# A nanobody against a Flavobacterium plasmid stabilization protein

## The starting design

The target is a plasmid stabilization protein from Flavobacterium, and the binder is a nanobody, numbered sequentially rather than by an antibody scheme. Binding outcomes are judged from predicted structures, so both are computed, not measured.

Target sequence: MRKAVITDRAKRNIAETLAYLEGNWNKKVQVKFATKLYENIKRITKNPDLFPISSHNKKVRKCVRSKQSSFFYTFSNEKVIILALFDTRQDPNKIKNIK

Starting nanobody: QVQLQESGGGLVQAGGSLRLSCAASGSTYVILDAGWYRQAPGKEREFVAAIDIVGDTDYADSVKGRFTISRDNAKNTVYLQMNSLKPEDTAVYYCAVEAITPRSGDYWGQGTQVTVSS

A model of the two together, with the target as the first chain:
């Protein structure tokens, strides 16, 4: 099984999402976010080919975690690298675009 | 912030078992890597066991086959099951985690004493 490595950018993305959820949503949403994150990282380390290639970079995969969040990763024989995470609940442009 | 609290230490006879727990409390957080370390009197702190975010484990040679590290992500708790304990396992056991929190950081517990008598 490959090692999972989370980049500083991805760590910051996760921390920003946690801060937003702590201030704006209930505990159930917070726990669900964390639970899904653990599950998805485990799945991609077991089978990194599971999710489609990103249109920007053929070495990068996109995992759509929910309608609200996605993360991007790459992998080698030895490891899976989580590059970034985006969660639309913290994205002010989604709120603006709903109008 | 994240606070770590170890429990489950105590006095046990050689050949016995203990289960240590390390509970992380505070706001919303994600535990990345976690580990157990120990320090006997007059010795430097040494690595015991580690577990990563996907559950892969690593152990010091001195404890392989006797100790098992595990984690319960729903409870944000890390465990160390210690079997076939020996007097040389006597030490203060420390939990350490790398956690993603709104404020980020590495966190250590205050330690729990394990004493194994002959």
């Amino acid at each position: 099984m490959r090692k999972a490595v989370i980049t500083d950018r991805a760590k910051r993305n996760i921390a920003e999402t946690l801060a937003y959820l702590e201030g704006n949503w209930n505990k159930k949403v917070q726990v669900k976010f964390a639970t899904k994150l653990y599950e998805n990282i485990k799945r991609i380390t077991k089978n990194p080919d599971l999710f489609p290639i990103s249109s920007h970079n053929k070495k990068v995969r996109k995992c759509v975690r929910s309608k609200q969040s996605s993360f991007f990763y790459t992998f080698s024989n030895e490891k899976v690298i989580i590059l970034a995470l985006f969660d639309t609940r913290q994205d002010p442009n989604k709120i603006k675009n709903i109008k | 912030q994240v606070q770590l609290q170890e429990s489950g230490g105590g006095l046990v006879q050689a050949g016995g078992s203990l289960r240590l727990s390390c509970a992380a409390s505070g706001s919303t957080y994600v535990i990345l890597d976690a580990g157990w370390y120990r320090q006997a009197p007059g010795k430097e702190r040494e690595f015991v066991a580690a577990i990563d975010i996907v559950g892969d484990t690593d152990y010091a040679d001195s404890v392989k086959g006797r100790f098992t590290i595990s984690r319960d992500n729903a409870k944000n708790t890390v465990y160390l099951q210690m079997n076939s304990l020996k007097p040389e396992d006597t030490a203060v056991y420390y939990c350490a985690v790398e956690a993603i929190t709104p404020r980020s950081g590495d966190y250590w517990g205050q330690g729990t004493q394990v004493t194994v008598s002959s």

The nanobody sits on a largely helical surface. In CDR1, Ser27 and Thr28 hydrogen-bond to target Glu22 and Gln30, respectively. Binder Val30 packs against target Ala34, Leu37 and Tyr38, the backbone of binder Ile31 hydrogen-bonds to that tyrosine, and binder Leu32 rests on target Lys11.

In CDR2, Asp52 forms a salt bridge with target Lys3, while Ile53 and Val54 together cover target Tyr38, Ile41 and Thr45. Framework Asn73 also meets target Tyr38. In CDR3, Glu98 pairs with target Lys11, Ile100 lies against target Lys11, Ile14 and Ala15, and Pro102 against target Leu18 and Ala19.

Each mutant is made from the parent, meaning the best design so far, and compared with it.

## V54P/R103D

Modelling places V54P/R103D far below the parent. The mutant has no reliable pose. In the parent, CDR2 Val54 packs on target Ile41 and Thr45, while CDR3 Arg103 makes no lasting contact. Proline may distort CDR2, but the charge reversal in CDR3 could also contribute.

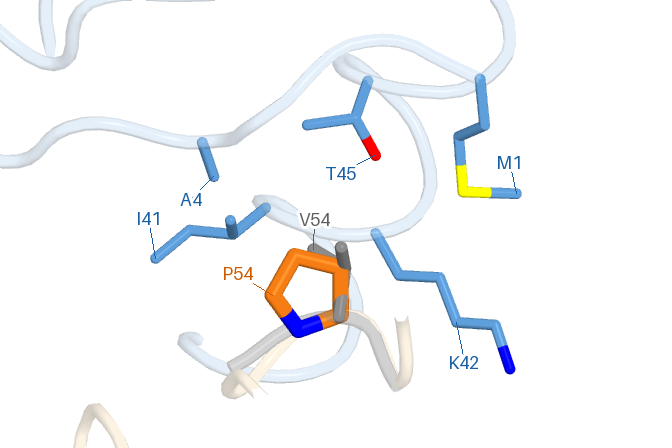
V54P overlaid on the parent's pose near target Ile41 and Thr45, with the old side chain gray, the new one orange and target residues blue. Here and below, any dashes link polar atoms that lie close in one sampled model; the description keeps to bonds found in a majority of the models.

## V30I/L32A

The predicted verdict on V30I/L32A is reduced binding. No dependable pose emerges. In CDR1, isoleucine adds a carbon where Val30 meets target Ala34, Leu37 and Tyr38, and alanine removes most of the side chain that Leu32 lays on target Lys11. Lost packing is a plausible cause, though the two effects cannot be separated.

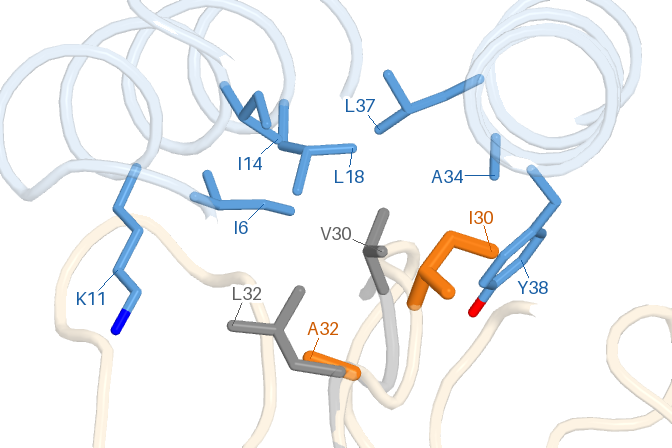
V30I/L32A overlaid on the parent's pose, with target Lys11, Ala34, Leu37 and Tyr38.

## L32D/V54E

Predicted binding under L32D/V54E is severely impaired. The model cannot place the mutant with confidence. Two nonpolar binder residues become acidic: Leu32, which packs on target Lys11, and Val54, on target Ile41 and Thr45. A nearby lysine might seem to invite aspartate, but lysine also offers a hydrocarbon stem for packing, and burying carboxylates costs them their water.

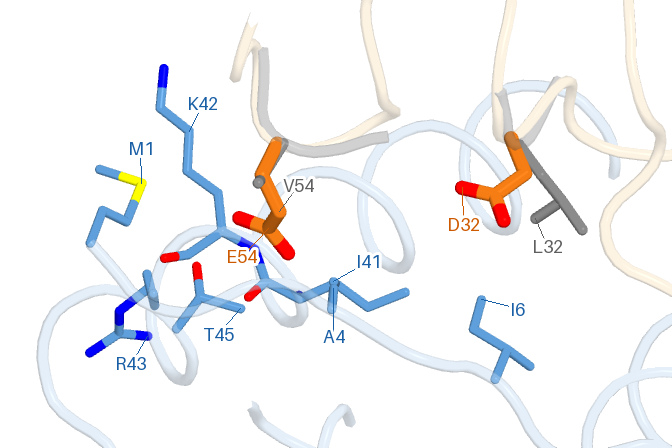
L32D/V54E overlaid on the parent's pose, with target Ile6, Ile41 and Thr45.

## S27T/L32V

The calculation puts S27T/L32V about level with the parent. The pose changes, however. Binder Thr27 lacks the serine's hydrogen bond to target Glu22, and binder Val32 packs on target Tyr38 where leucine met target Lys11. The tie therefore compares two arrangements and does not show that these residues are interchangeable. Neither mutation is kept.

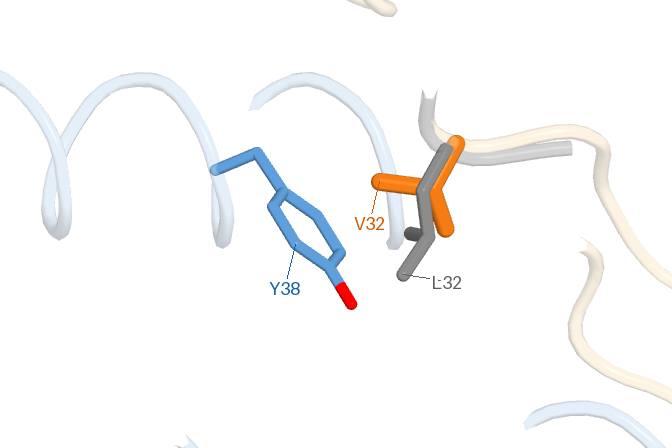
L32V beside target Tyr38, with the old binder overlaid on the new pose.

## I31G/D52E

The computed verdict on I31G/D52E is essentially unchanged binding. Binder Gly31 retains the hydrogen bond to target Tyr38, which uses only backbone atoms on the binder's side, and the longer binder Glu52 still pairs with target Lys3. Binder Val30 gains contact with target Ile14 as binder Ile53 loses target Ile41, perhaps an even trade. The parent stays.

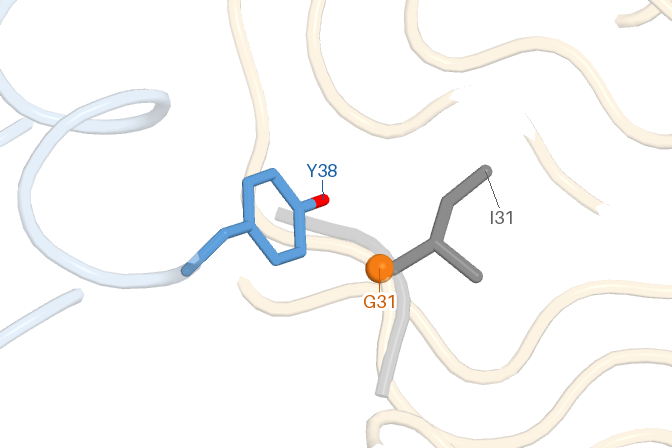
I31G beside target Tyr38.

## L32K/I53S

Modelled binding under L32K/I53S is greatly weakened. No convincing pose is found. Lysine brings a like charge to the spot where binder Leu32 packs on target Lys11, and serine is too small and polar to cover target Tyr38 and Ile41 as binder Ile53 does. Either could account for the loss.

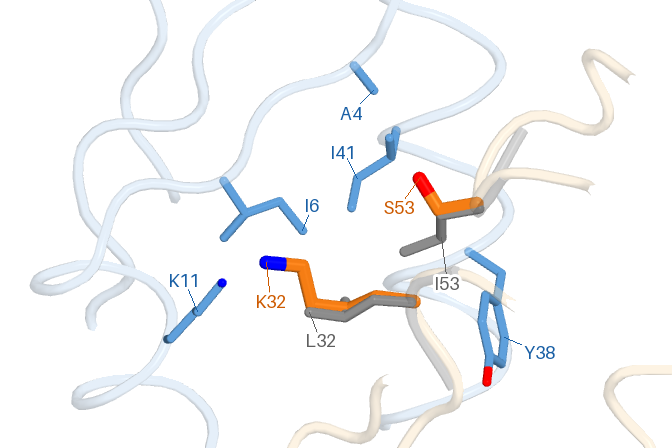
L32K/I53S overlaid on the parent's pose, with target Lys11, Tyr38 and Ile41.

## S27Y/I100F

Prediction ranks S27Y/I100F far beneath the parent. The mutant's placement is uncertain. Aromatic rings replace binder Ser27, the hydrogen-bond partner of target Glu22, and binder Ile100, which fits against target Lys11, Ile14 and Ala15. Phenylalanine remains hydrophobic, but a flat ring may not suit a site occupied by a branched chain, and the tyrosine may also be too bulky.

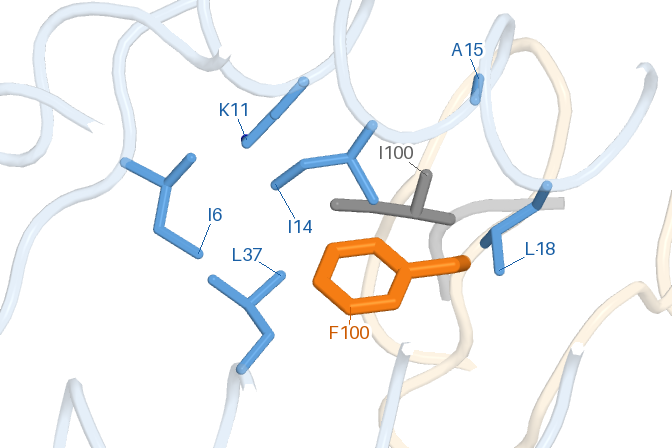
I100F with target Lys11, Ile14 and Ala15.

## Y29M/E98T

The predicted verdict on Y29M/E98T is improved binding. Like the tyrosine before it, CDR1 Met29 only grazes target Leu18, Ala34 and Tyr38. CDR3 Thr98 gives up the salt bridge to target Lys11 and finds no steady partner. Binder Ser27 also loses its bond to target Glu22, and binder Val54 its contact with target Thr45.

These losses do not explain the gain, but they suggest that the salt bridge is dispensable. Both mutations pass into the new parent.

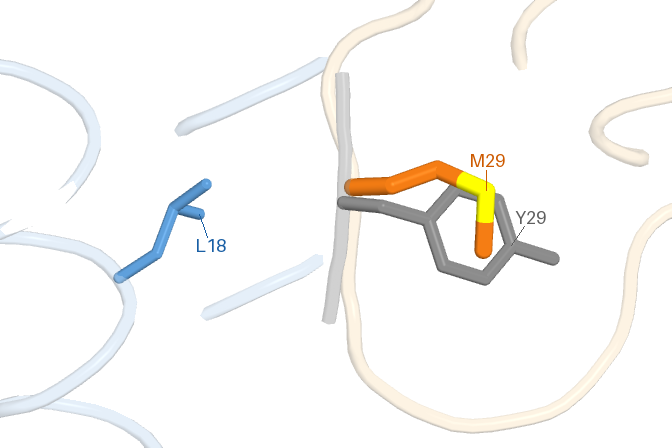
Y29M beside target Leu18.

## S27A/I31S

Computed binding under S27A/I31S is impaired. Binder Ala27 skims target Glu22 and Lys27 as the serine did, and binder Ser31 keeps the backbone bond to target Tyr38. Elsewhere, the hydrogen bond to target Lys27 moves from binder Thr28 to the backbone of binder Gly26. Binder Val30 gains target Ala34, and binder Val54 trades target Ile41 for Thr45. These mixed shifts offer no clear cause.

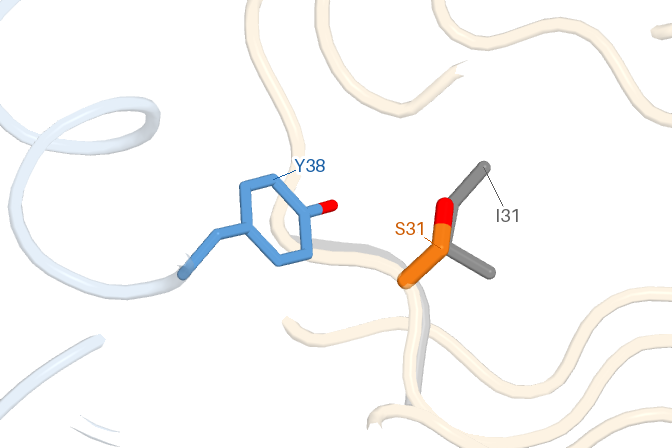
I31S beside target Tyr38.

## P102L/S104R

Modelling leaves P102L/S104R well short of the parent, by a large margin. No reliable pose remains. In the parent's CDR3, Pro102 packs on target Ala19 and Ser104 lightly touches target Ala15. Leucine removes proline's backbone restraint and arginine adds bulk and charge, so either may alter how the loop meets the target.

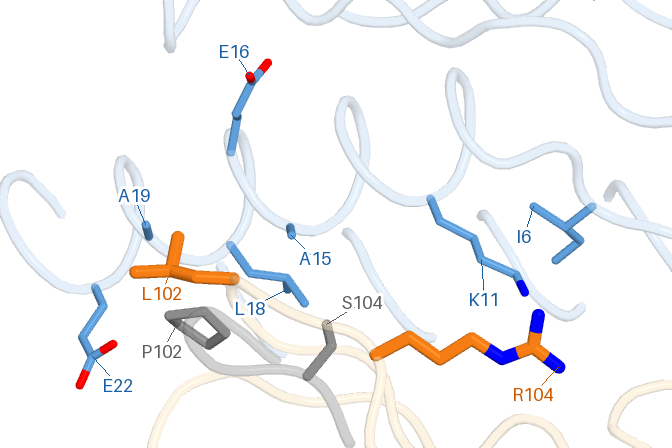
P102L/S104R overlaid on the parent's pose, with target Ala15, Leu18 and Ala19.

## I31S/S104E

The modelled verdict on I31S/S104E is sharply reduced binding. The mutant cannot be positioned reliably, so the backbone bond from binder residue 31 to target Tyr38 cannot be assessed. Binder Ser104, at the edge of target Ala15, has now been given each charge in a much poorer mutant. A small neutral residue may suit it, although I31S has also accompanied a loss before.

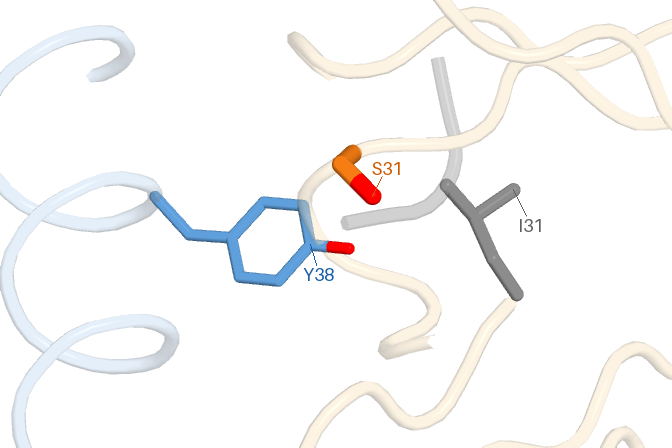
I31S overlaid on the parent's pose beside target Tyr38.

## V30I/D52Y

Predicted binding under V30I/D52Y is improved. Binder Ile30 packs on target Ala34 as well as Leu37 and Tyr38, the two that valine reaches in this parent, and binder Val54 regains target Thr45. Binder Asp52 had only slight contact with target Lys3 by this stage, and tyrosine makes none that lasts.

Fuller nonpolar packing is a reasonable explanation, though neither mutation is isolated. The result also points toward L32A as the liability in V30I/L32A, albeit in a different parent. This mutant becomes the parent.

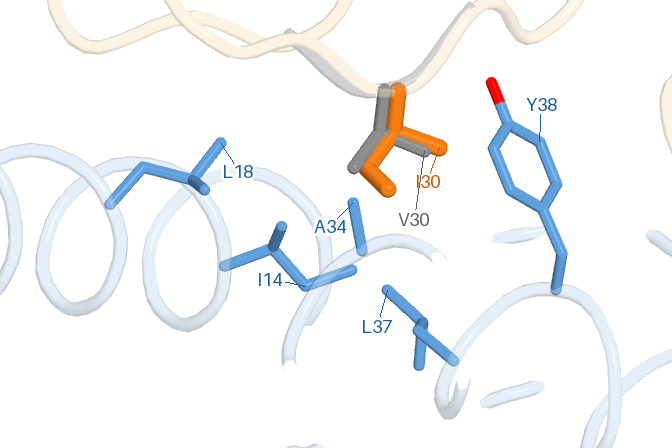
V30I with target Ala34, Leu37 and Tyr38.

## S27P/P102F

The calculation sets S27P/P102F above the parent. CDR1 Pro27 brushes target Glu22 and Lys27, much as serine did. CDR3 Phe102 gives up the proline's packing on target Leu18 and Ala19 and only just reaches target Ala15. The contacts do not account for the gain; proline might steady CDR1 in a useful shape. Both mutations are carried forward.

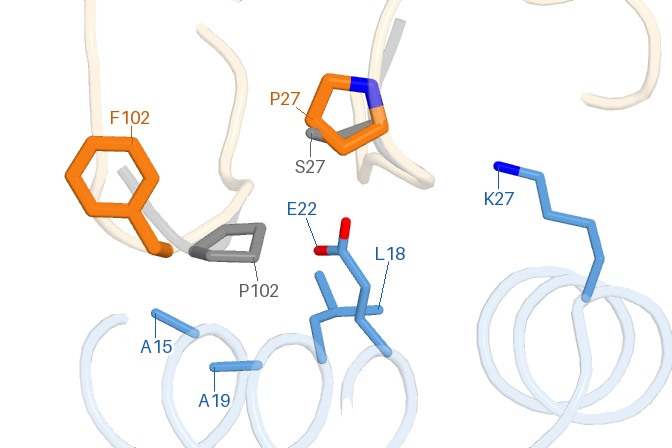
S27P/P102F with target Ala15, Leu18, Ala19, Glu22 and Lys27.

## G55T/F102L

The computed verdict on G55T/F102L is much reduced binding. Binder Leu102 packs on target Ala19, more contact than phenylalanine makes, yet this does not rescue the mutant. In CDR2, Thr55 loses the glycine's faint contact with target Met1, and neighboring Val54 comes off target Ile41. The loop may need glycine's backbone freedom, but both mutants carrying Leu102 fare badly, so the blame is unresolved.

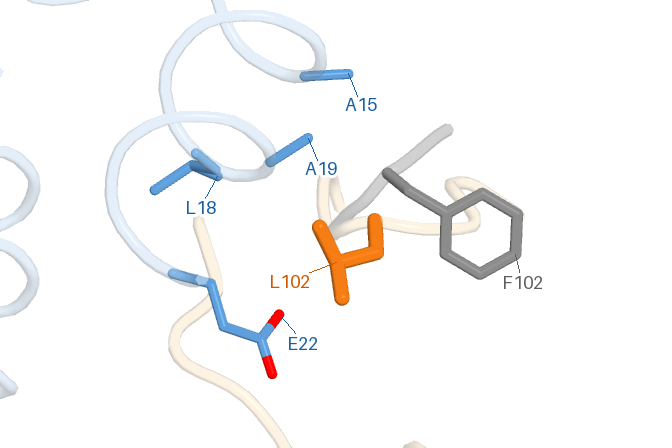
F102L with target Ala15, Leu18 and Ala19.

## G26F/T101S

Modelled binding under G26F/T101S is strongly impaired. CDR1 Phe26 loses the glycine's glancing contact with target Lys27, while CDR3 Ser101 stays at the fringe of target Ala15 and Leu18, like threonine. Such small contact changes hardly explain the drop. Glycine can adopt backbone angles that are costly for other residues, so loop shape may be involved.

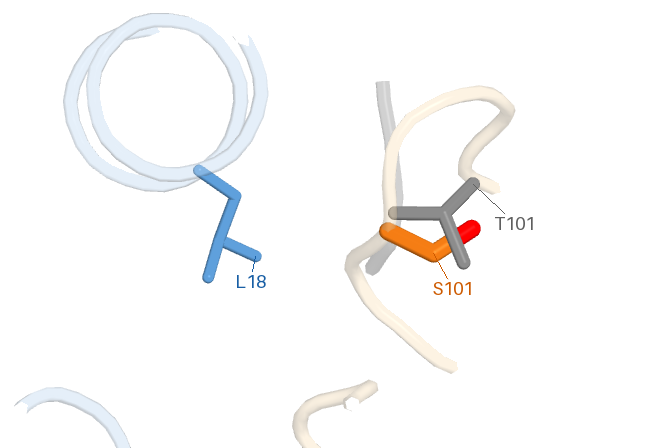
T101S beside target Leu18.

## P27E/M29F

Prediction places P27E/M29F far below the parent. Binder Glu27 brings a negative charge close to target Glu22, which proline only brushed. Binder Phe29 keeps the methionine's marginal contacts with target Leu18, Ala34 and Tyr38. Repulsion is the most visible explanation, although losing the proline or restoring a ring at position 29 could also matter.

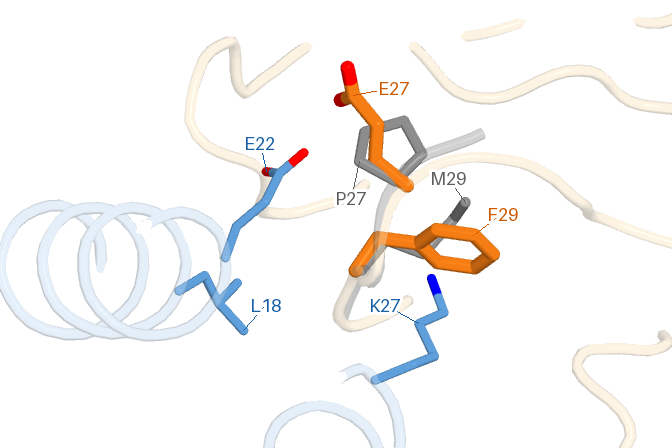
P27E/M29F with target Leu18, Glu22 and Lys27.

## G26L/R103L

The predicted verdict on G26L/R103L is greatly reduced binding. Neither leucine holds a target contact, whereas binder Gly26 lightly touched target Lys27 and binder Arg103 target Ala15. Binder Phe102 gains packing on target Ala19, but binder Thr28 loses its hydrogen bond to target Lys27. A disturbed CDR1 would fit both replacements of Gly26, though both replacements of Arg103 also occur in much poorer mutants.

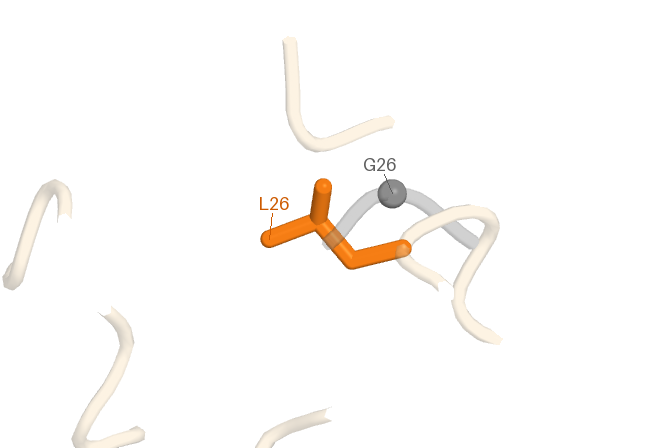
G26L, with no target residue near enough to be drawn.

## The final design

The best design is the parent established by S27P/P102F, which also carries Y29M/E98T and V30I/D52Y. It is predicted to bind far better than the starting nanobody, with moderate confidence in the modelled interface.

Final nanobody: QVQLQESGGGLVQAGGSLRLSCAASGPTMIILDAGWYRQAPGKEREFVAAIYIVGDTDYADSVKGRFTISRDNAKNTVYLQMNSLKPEDTAVYYCAVTAITFRSGDYWGQGTQVTVSS

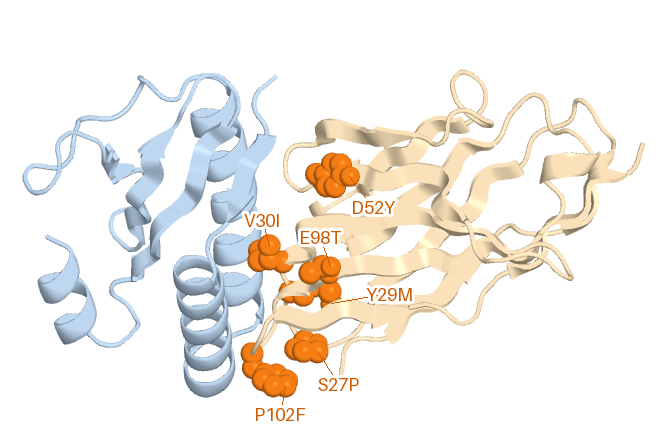
The final complex, with the target pale blue, the binder pale orange and side chains that differ from the start as orange spheres.

## What the target wants from a binder

The predictions favor branched, nonpolar side chains against the target's helices. Binder Ile30, Ile53 and Val54 cover the patch formed by target Ala34, Leu37, Tyr38, Ile41 and Thr45. Target Tyr38 is central, also meeting binder Asn73 and the backbone of binder Ile31. On the other helix, binder Leu32 and Ile100 pack on target Lys11, with Ile100 extending to target Ile14 and Ala15.

Polar contacts complete the interface: binder Thr28 hydrogen-bonds to target Lys27 and Gln30, and binder Asp56 pairs with target Lys3. The original salt bridges from binder positions 52 and 98 appear unnecessary. Binder Pro27, Met29 and Phe102 belong to favored mutants despite making little contact.

Because every mutation comes paired with another, the cautions are inferences. The predictions disfavor charge at binder positions 32, 54 and 104, a small polar residue at 53, an aromatic ring at 100, leucine at 102 and an acid facing target Glu22. They also favor keeping binder Gly26, Gly55 and Arg103, which may help shape the loops that present the nonpolar side chains.